# Shaping an antibody against a Gp16 family protein

The target was a Gp16 family phage-associated protein from Burkholderiaceae, possibly a single domain of it.

Target sequence: MALKTLEEVRAEFDRCGVSVSSWAVKHGIPRNIVNGVLQGRLKGKRGHAHNAAVLLGLKDGVVNREEAREPDLCEVLPAREG

The binder was an antibody Fv, numbered here sequentially along each chain.

Starting design: VH: QVQLQESGPGLVKPSETLSLTCTVSGFSISDYFLHWVRQAPGKGLEWLGVIYDDRYTEYNTPFTSRLTISVDTSKNQFSLKLSSVTAADTAVYYCARSDDGPLDHWGQGTLVTVSS VL: EIVLTQSPDFQSVTPKEKVTITCRASQSVGKYLHWYQQKPDQSPKLLIKHASTLASGIPSRFSGSGSGTDFTLTINSLEAEDAATYYCQQGFDDPQTFGQGTKLEIK

The two are predicted to dock like this:
């Protein structure tokens, strides 16, 4: 599970023909935040920027759900068979 | 208690630079996105711009050549400079914050009048 | 730029009635549509975030619905203190934008 570079992630969008807007809508993250992460301008420390960075493979972490405000914290997925 | 407070001159001459400071308490500006919004008398709200993560700015299209938003993390303040003002820039100016979408806290607003 | 169009611009309403205000986006904003209340001579206050989530301290008579391009703010059993101007706002893409506002008066 090696982290990707920004260049690799941008190349993936081009190779798959997926727009940033459609990716943003699909994953429930504002387009402006996804762009900021892809431009290397947002740090991705928390919230939508963190989730975008993790989902894009730029950061190791766990995606946080907006609707999980209760002590039901972000889910830690079990380790893969490996 | 989260508070934001705008300050600066209430009267600015045409062609000069409007300069405002937002002083905050109850939170660190480095933890939030920081916005400026204005409202001309009797009109609706107009988003001016934002600074993300203390360094990345986005401005509304009509203002890209005239607007600067900056932060002073050591004073827990952020500011607005709008150059070359005209009477059309007369408005109440608000600072506001967001973390994950909405503008959840606003300053009380300060009226700036552009007049000879 | 995403244009938000509210309807109606103005409404005079009787207390205790249900009020519905709509906001239509020129392109999809997903759920990143927020509602604000602004009383005369006051700053705006967040009412509804992410289309349907009530902000902290907001009475349950306020609710929101919608996604994509069509959104609704509902006030069930309007109270006199709800006389205000209401704005929708999208935070999906920059520049962020507001609707033109809907003014409610109590009759």
């Amino acid at each position: 599970m090696a982290l990707k570079t920004l260049e690799e992630v941008r190349a993936e969008f081009d190779r798959c023909g997926v727009s940033v807007s459609s990716w943003a809508v699909k994953h429930g993250i504002p387009r402006n935040i996804v762009n900021g992460v892809l431009q290397g301008r947002l740090k991705g420390k928390r919230g939508h920027a963190h989730n975008a960075a993790v989902l894009l493979g730029l950061k190791d972490g766990v995606v946080n759900r907006e609707e999980a405000r209760e002590p039901d914290l972000c889910e830690v997925l079990p380790a893969r068979e490996g | 208690q989260v508070q934001l407070q705008e300050s600066g001159p209430g009267l600015v001459k045409p062609s000069e630079t409007l300069s405002l400071t937002c002083t905050v308490s109850g939170f660190s500006i480095s933890d939030y996105f920081l916005h400026w919004v204005r409202q001309a008398p009797g009109k609706g709200l107009e988003w001016l711009g934002v600074i993300y993560d203390d360094r990345y700015t986005e401005y509304n299209t009509p203002f890209t050549s005239r607007l600067t938003i900056s932060v002073d993390t050591s004073k827990n303040q952020f500011s607005l400079k709008l150059s070359s003002v005209t009477a059309a820039d007369t408005a109440v100016y608000y600072c506001a914050r967001s973390d994950d979408g909405p503008l959840d806290h606003w300053g009380q607003g300060t009226l700036v009048t552009v007049s000879s | 730029e995403i244009v938000l169009t509210q309807s109606p611009d103005f409404q005079s309403v009787t207390p205790k009635e249900k009020v519905t205000i709509t906001c239509r986006a020129s392109q999809s904003v997903g759920k990143y549509l927020h509602w604000y209340q602004q009383k005369p001579d006051q700053s705006p206050k967040l009412l509804i975030k992410h289309a349907s989530t009530l902000a902290s301290g907001i009475p349950s008579r306020f609710s929101g619905s919608g996604s994509g391009t069509d959104f609704t703010l509902t006030i069930n059993s309007l109270e006199a203190e709800d006389a205000a101007t209401y704005y929708c706002q999208q935070g999906f893409d920059d520049p962020q934008t507001f609707g033109q506002g809907t003014k409610l008066e109590i009759k």

The target's site combined helical residues, including Ala24, Val25, Arg31, Asn32, Ile33, Gly36 and His48, with loops spanning Gly28 to Pro30 and Arg41 to Arg46. It mixed hydrophobic surfaces, polar groups and positive charges.

Every structure and effect described here came from prediction, not measurement. A script chose the substitutions, and each mutant was compared with the template, meaning the best design up to that point.

## 1. Light-chain D94F

Light-chain D94F, in CDR-L3, was predicted to be deleterious. Asp94 had rested against target Asn32 and hydrogen-bonded to it. Phenylalanine kept the packing but had no polar group for the bond, which probably contributed to the loss. Heavy-chain contacts also shifted from target Lys43 toward Arg41.

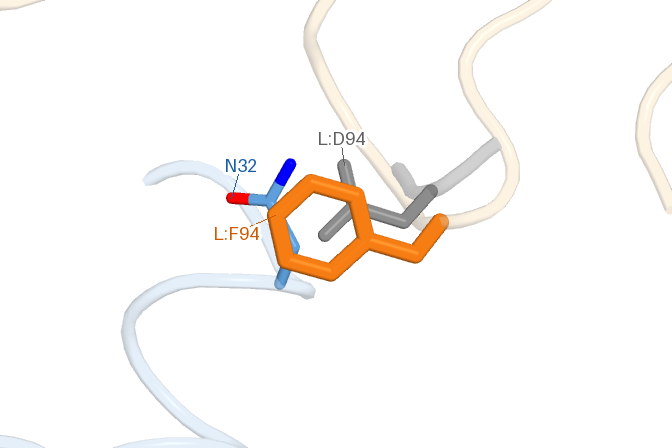
Light-chain D94F, with the old side chain in gray, the new one in orange and target Asn32 in blue. These views use one predicted model apiece and draw its polar contacts as dashes; the text goes by what most predictions agree on, which may be fewer bonds.

## 2. Light-chain G91V

The light-chain G91V mutant was expected to be a weaker binder. Gly91, in CDR-L3, had hydrogen-bonded to target Asn32 through its backbone. The mutant could not be placed reliably on the target, so its contacts were unknown. A branched valine may have disturbed a loop shape that glycine adopted easily.

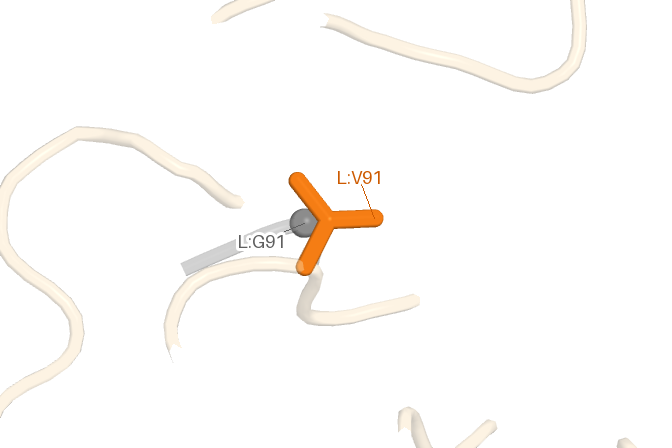
Close-up of light-chain G91V, with no target residue near enough to be drawn.

## 3. Heavy-chain R55N

With R55N in heavy-chain CDR-H2, the antibody was predicted to bind more weakly. Arg55 had hydrogen-bonded to the backbone of target Arg41, despite lying near the like charge of target Lys43. Asparagine removed that charge but gave no dependable binding geometry. Perhaps arginine's reach had been worth more than the repulsion cost.

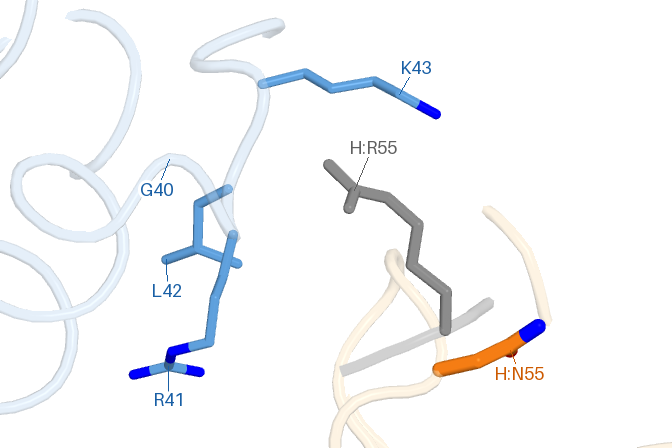
Heavy-chain R55N beside target Gly40, Arg41, Leu42 and Lys43.

## 4. Light-chain D94L

Light-chain D94L was expected to reduce affinity sharply. Leucine offered nothing to replace the side-chain hydrogen bond from Asp94 to target Asn32, and the modelled complex became uncertain. Together with D94F, this suggested a need for a polar partner here, although the contacts did not explain why leucine fared worse than phenylalanine.

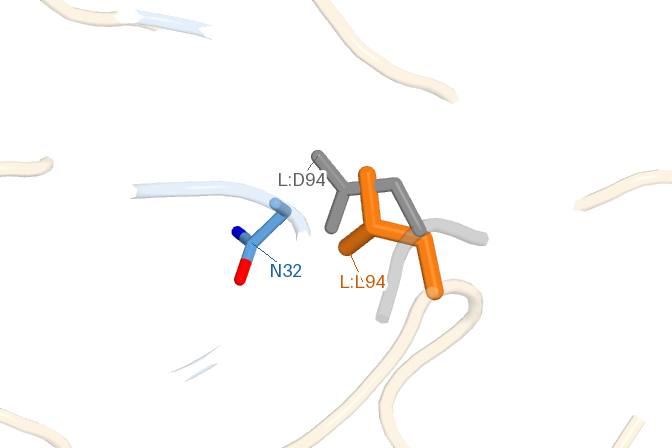
Light-chain D94L beside target Asn32.

## 5. Light-chain D93T

By the model, light-chain D93T made the antibody less likely to bind. Asp93, in CDR-L3, had lain against target Arg31 and formed a salt bridge with it. Uncharged threonine still touched the arginine but lost the bridge. With no other contact changing, the missing charge pair was the likeliest cause.

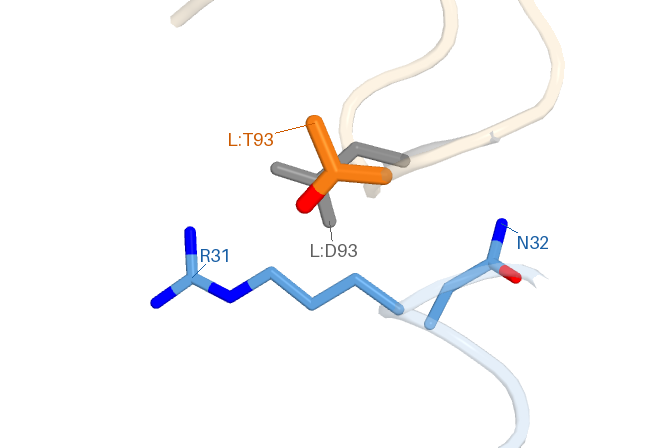
Light-chain D93T with target Arg31 and Asn32.

## 6. Heavy-chain Y52A

Heavy-chain Y52A, in CDR-H2, was predicted to be neutral and was not kept. The tyrosine had leaned on target Leu42, which alanine only grazed. Neighbors may have compensated: heavy-chain Phe33 now met that leucine, heavy-chain Tyr56 reached target Gly36, and heavy-chain Arg55 hydrogen-bonded to the backbone of target Gly40.

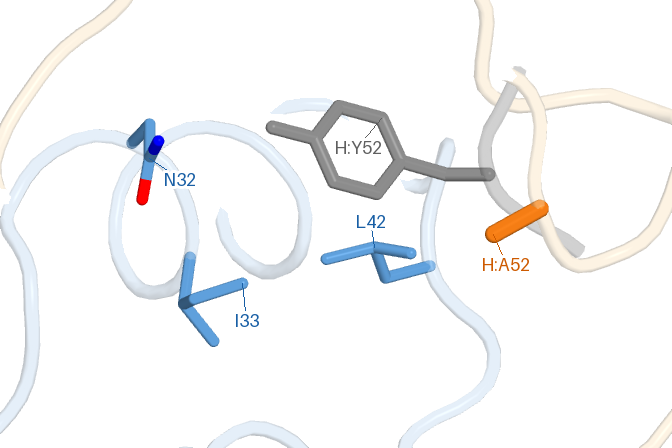
Heavy-chain Y52A with target Asn32, Ile33 and Leu42.

## 7. Heavy-chain D31E

Predicted affinity was about the same after heavy-chain D31E, so the template stood. In CDR-H1, Asp31 had only brushed target Arg46, whereas Glu31 lay against it and hydrogen-bonded to it through the binder's backbone. Heavy-chain Tyr56 gained a hydrogen bond to target Gln39, while light-chain Tyr32 lost contact with target Ile29. The added contacts brought no net advantage.

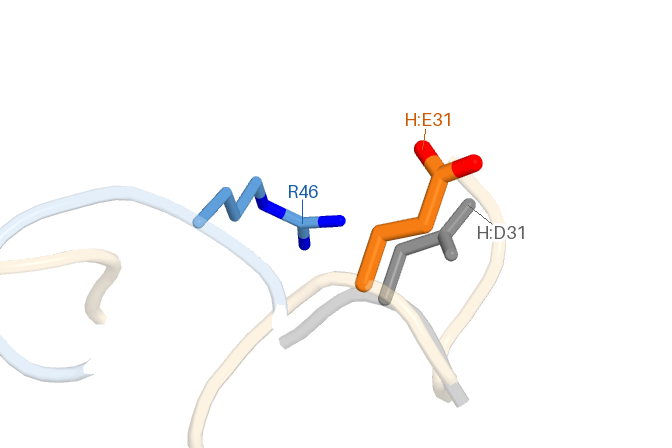
Heavy-chain D31E beside target Arg46.

## 8. Light-chain D93H

The light-chain D93H substitution was predicted to be strongly deleterious. No trustworthy arrangement of the complex emerged. Histidine, bulkier than aspartate and not negatively charged, was a poor candidate to replace the salt bridge with target Arg31. As with threonine, losing the acid probably mattered, and the ring may have added crowding.

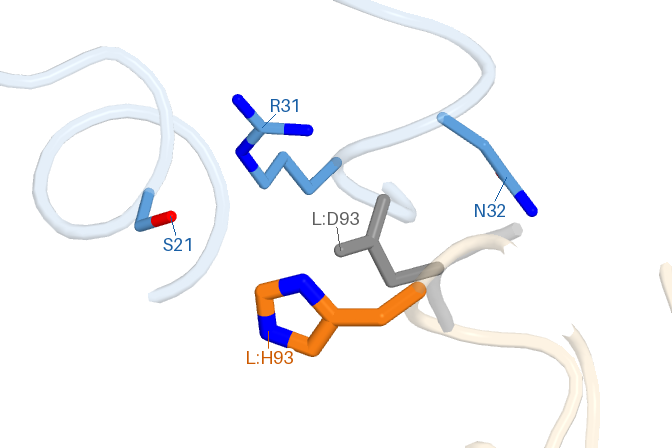
Light-chain D93H with target Ser21, Arg31 and Asn32.

## 9. Light-chain F92D

Light-chain F92D, in CDR-L3, was expected to leave affinity essentially unchanged and was not carried forward. Phe92 had covered target Ala24, Val25, Pro30 and Arg31. Aspartate gave up the hydrophobic patch but kept the backbone-to-backbone hydrogen bonds with target Arg31 and Asn32, adding a salt bridge and a hydrogen bond to that arginine.

Elsewhere, polar contacts formed with target Arg31 and Lys45, while some with target Gly28, Leu42 and His48 disappeared. The polar gains plausibly offset the losses.

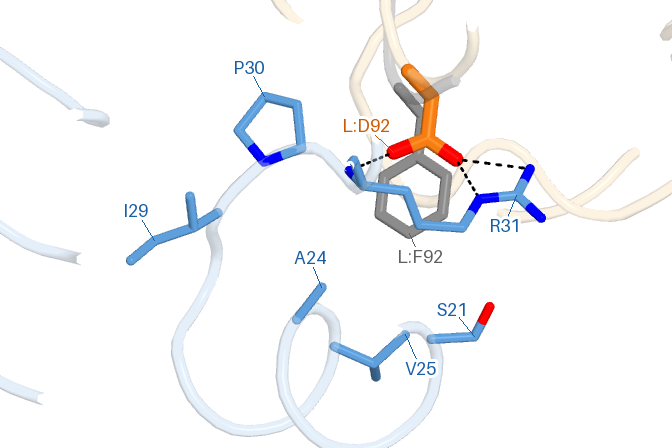
Light-chain F92D among target Ala24, Val25, Pro30 and Arg31.

## 10. Heavy-chain D53E

The heavy-chain D53E mutant was predicted to bind more tightly and became the template. Asp53, in CDR-H2, had touched target Lys43 and hydrogen-bonded to its backbone. Glutamate instead lay against target Leu42 and Lys45, while heavy-chain Asp54 gained a salt bridge with Lys45. The extra methylene may have let the antibody settle better against this basic loop without giving up negative charge.

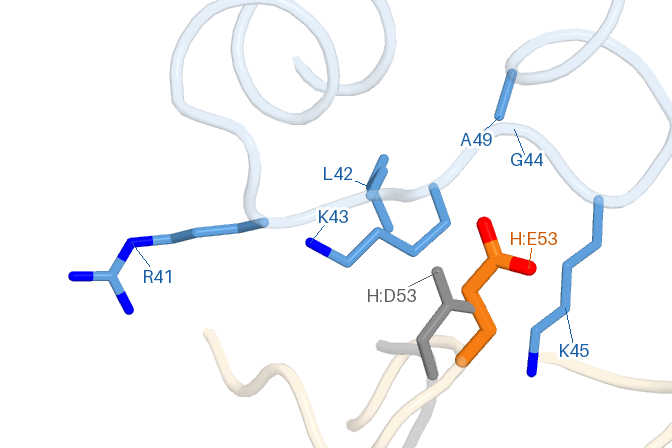
Heavy-chain D53E beside the target stretch from Arg41 to Lys45.

## 11. Light-chain Q96F

Light-chain Q96F was expected to give a much weaker binder than the new template. Gln96, in CDR-L3, had made only glancing contact with target Asn32, and the mutant had no reliable placement. So light a contact did not explain so large a loss. A rigid ring may have crowded the asparagine or distorted the antibody's own loops.

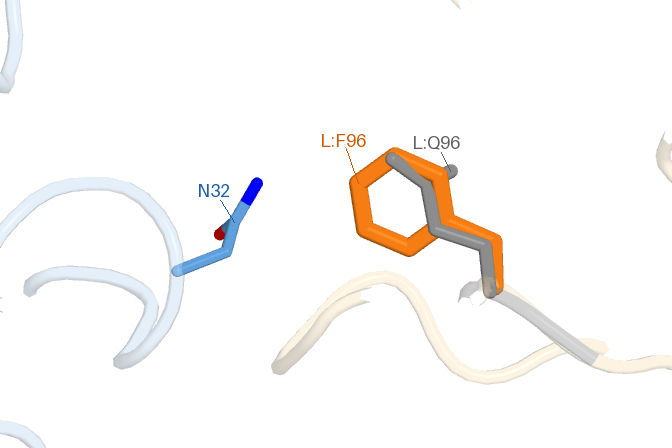
Light-chain Q96F near target Asn32.

## 12. Heavy-chain Y56F

Heavy-chain Y56F, in CDR-H2, was expected to reduce affinity. In the template, Tyr56 had fitted against target Gly36, Arg41 and Leu42. Phenylalanine retained the arginine and leucine but no longer reached the glycine. Nearby, heavy-chain Asp54 lost its salt bridge, and heavy-chain Glu53 and the positively charged Arg55 both approached target Lys43. The hydroxyl may have helped seat the whole loop.

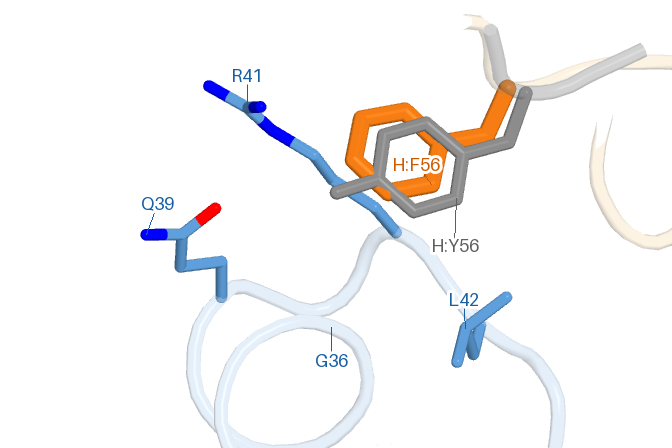
Heavy-chain Y56F with target Gly36, Gln39, Arg41 and Leu42.

## 13. Heavy-chain Y56R

The antibody carrying heavy-chain Y56R was far less likely to bind, by the model. Tyrosine's fit against target Gly36, Arg41 and Leu42 gave way to a complex too uncertain to interpret. Arginine removed the aromatic ring and introduced positive charge beside an already basic target loop, and either change could have hurt.

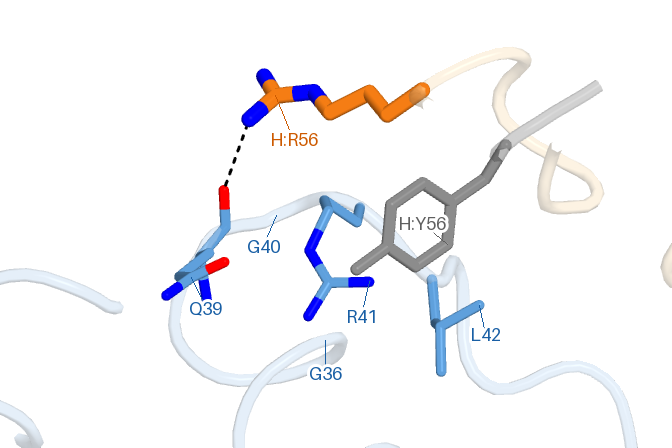
Heavy-chain Y56R with target Gly36 and Gln39 through Leu42.

## 14. Heavy-chain D54L

A neutral effect was predicted for heavy-chain D54L, leaving the template unchanged. Asp54, in CDR-H2, had formed a salt bridge with target Lys45, whereas leucine found no lasting partner. Heavy-chain Glu53 also left that lysine, and heavy-chain Arg55 hydrogen-bonded to the backbone of target Arg41, close to target Lys43. The bridge thus seemed dispensable, and unlikely to explain the benefit of D53E alone.

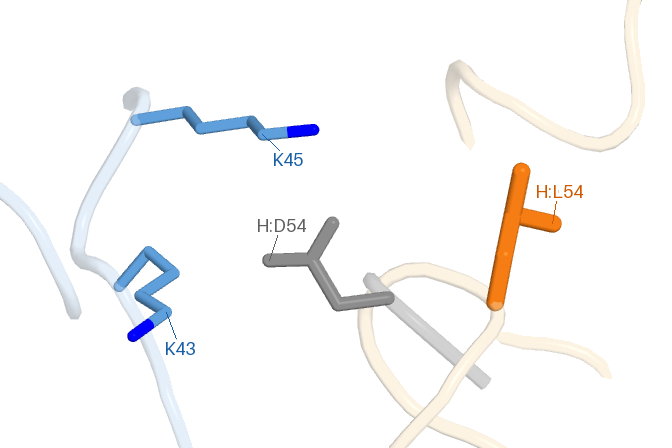
Heavy-chain D54L with target Lys43 and Lys45.

## 15. Light-chain Y32F

Light-chain Y32F, in CDR-L1, was expected to enhance affinity and joined heavy-chain D53E in the template. Tyr32 had touched target Gly28 and Pro30 and hydrogen-bonded to target His48 and the Gly28 backbone. Phenylalanine lost those bonds but nestled against target Gly28, Ile29, Pro30 and His48. Elsewhere, heavy-chain Glu53 lost contact with target Lys45.

Broader ring packing apparently outweighed the hydrogen bonds. Such bonds may have offered little, since the hydroxyl had to shed water to form them.

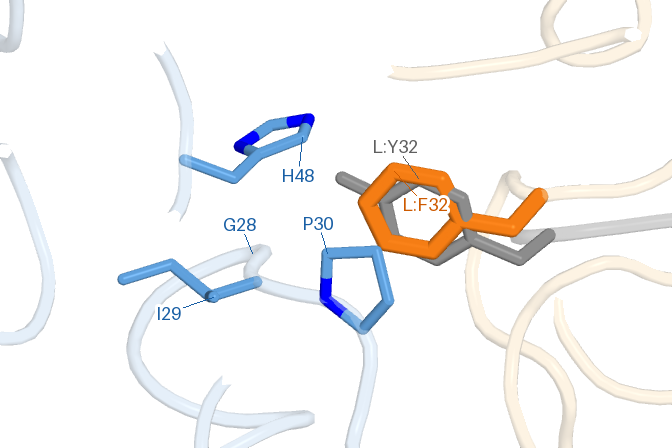
Light-chain Y32F with target Gly28, Ile29, Pro30 and His48.

## 16. Heavy-chain G101N

Heavy-chain G101N, in CDR-H3, was predicted to be beneficial and was added to the template. Gly101 had made no consistent contact with the target, and asparagine merely skimmed target Pro30. The contacts did not account for the gain. One possibility was that replacing a flexible glycine steadied the loop.

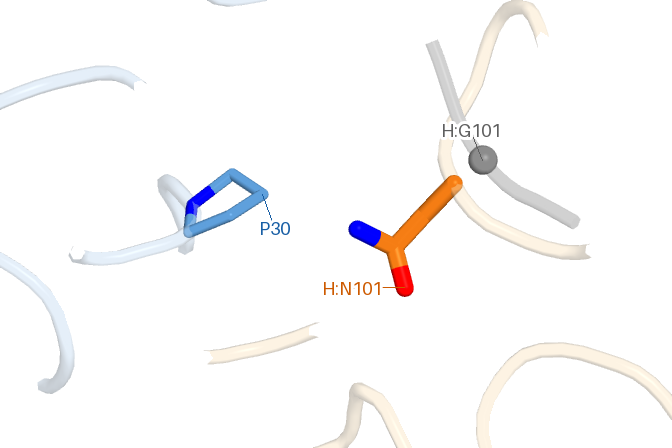
Heavy-chain G101N near target Pro30.

## 17. Light-chain F32N

The light-chain F32N mutant was predicted to bind much more weakly and was discarded. Phe32 had spanned target Gly28, Ile29, Pro30 and His48, but the smaller, polar asparagine retained only the proline. Heavy-chain Asp100 gained contact with target His48 without making up the loss. Alongside Y32F, this pointed to a preference for a broad, nonpolar ring.

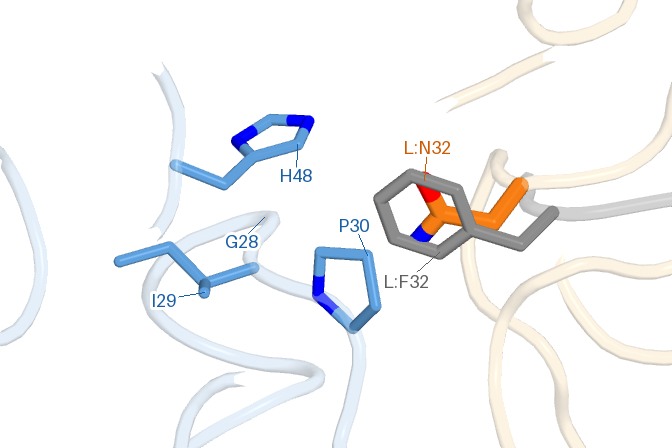
Light-chain F32N with target Gly28, Ile29, Pro30 and His48.

## The resulting design

The best design combined heavy-chain D53E/G101N with light-chain Y32F. It was expected to be a far stronger binder than the starting antibody, and its interface was modelled with confidence.

Final design: VH: QVQLQESGPGLVKPSETLSLTCTVSGFSISDYFLHWVRQAPGKGLEWLGVIYEDRYTEYNTPFTSRLTISVDTSKNQFSLKLSSVTAADTAVYYCARSDDNPLDHWGQGTLVTVSS VL: EIVLTQSPDFQSVTPKEKVTITCRASQSVGKFLHWYQQKPDQSPKLLIKHASTLASGIPSRFSGSGSGTDFTLTINSLEAEDAATYYCQQGFDDPQTFGQGTKLEIK

In this complex, heavy-chain Glu53 lay against target Leu42 and hydrogen-bonded to the backbone of target Lys43. Heavy-chain Asp54 paired with target Lys43 rather than Lys45, another hint that this loop's charge pairs could rearrange.

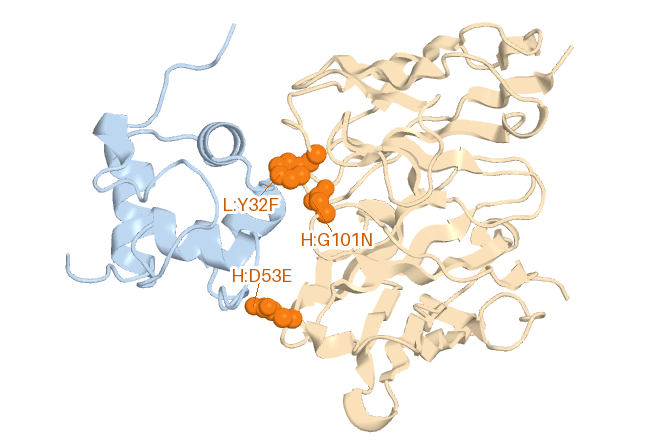
The whole final complex, with the target in pale blue, the antibody in pale orange, and heavy-chain D53E/G101N and light-chain Y32F as orange spheres.

## What this target wanted from a binder

On the light chain, the predictions favored a nonpolar aromatic ring at position 32, covering target Gly28 to Pro30 and His48. In CDR-L3, they favored aspartate at 93 to pair with target Arg31, and aspartate at 94, glycine at 91 and glutamine at 96 around target Asn32. Light-chain position 92 bonded through its backbone and accepted either phenylalanine or aspartate.

On the heavy chain, the predictions favored glutamate at 53, arginine over asparagine at 55, and tyrosine at 56 facing the target's basic loop, along with asparagine at 101. Heavy-chain positions 31, 52 and 54 each tolerated the one substitution tried.

The changes to avoid, by these predictions, were hydrophobic replacements around target Asn32, loss of the acid facing target Arg31, a small polar residue at light-chain position 32, and phenylalanine or especially arginine at heavy-chain position 56. Each tyrosine had to be judged in its own setting, since removing the hydroxyl was favored at light-chain position 32 and disfavored at heavy-chain position 56.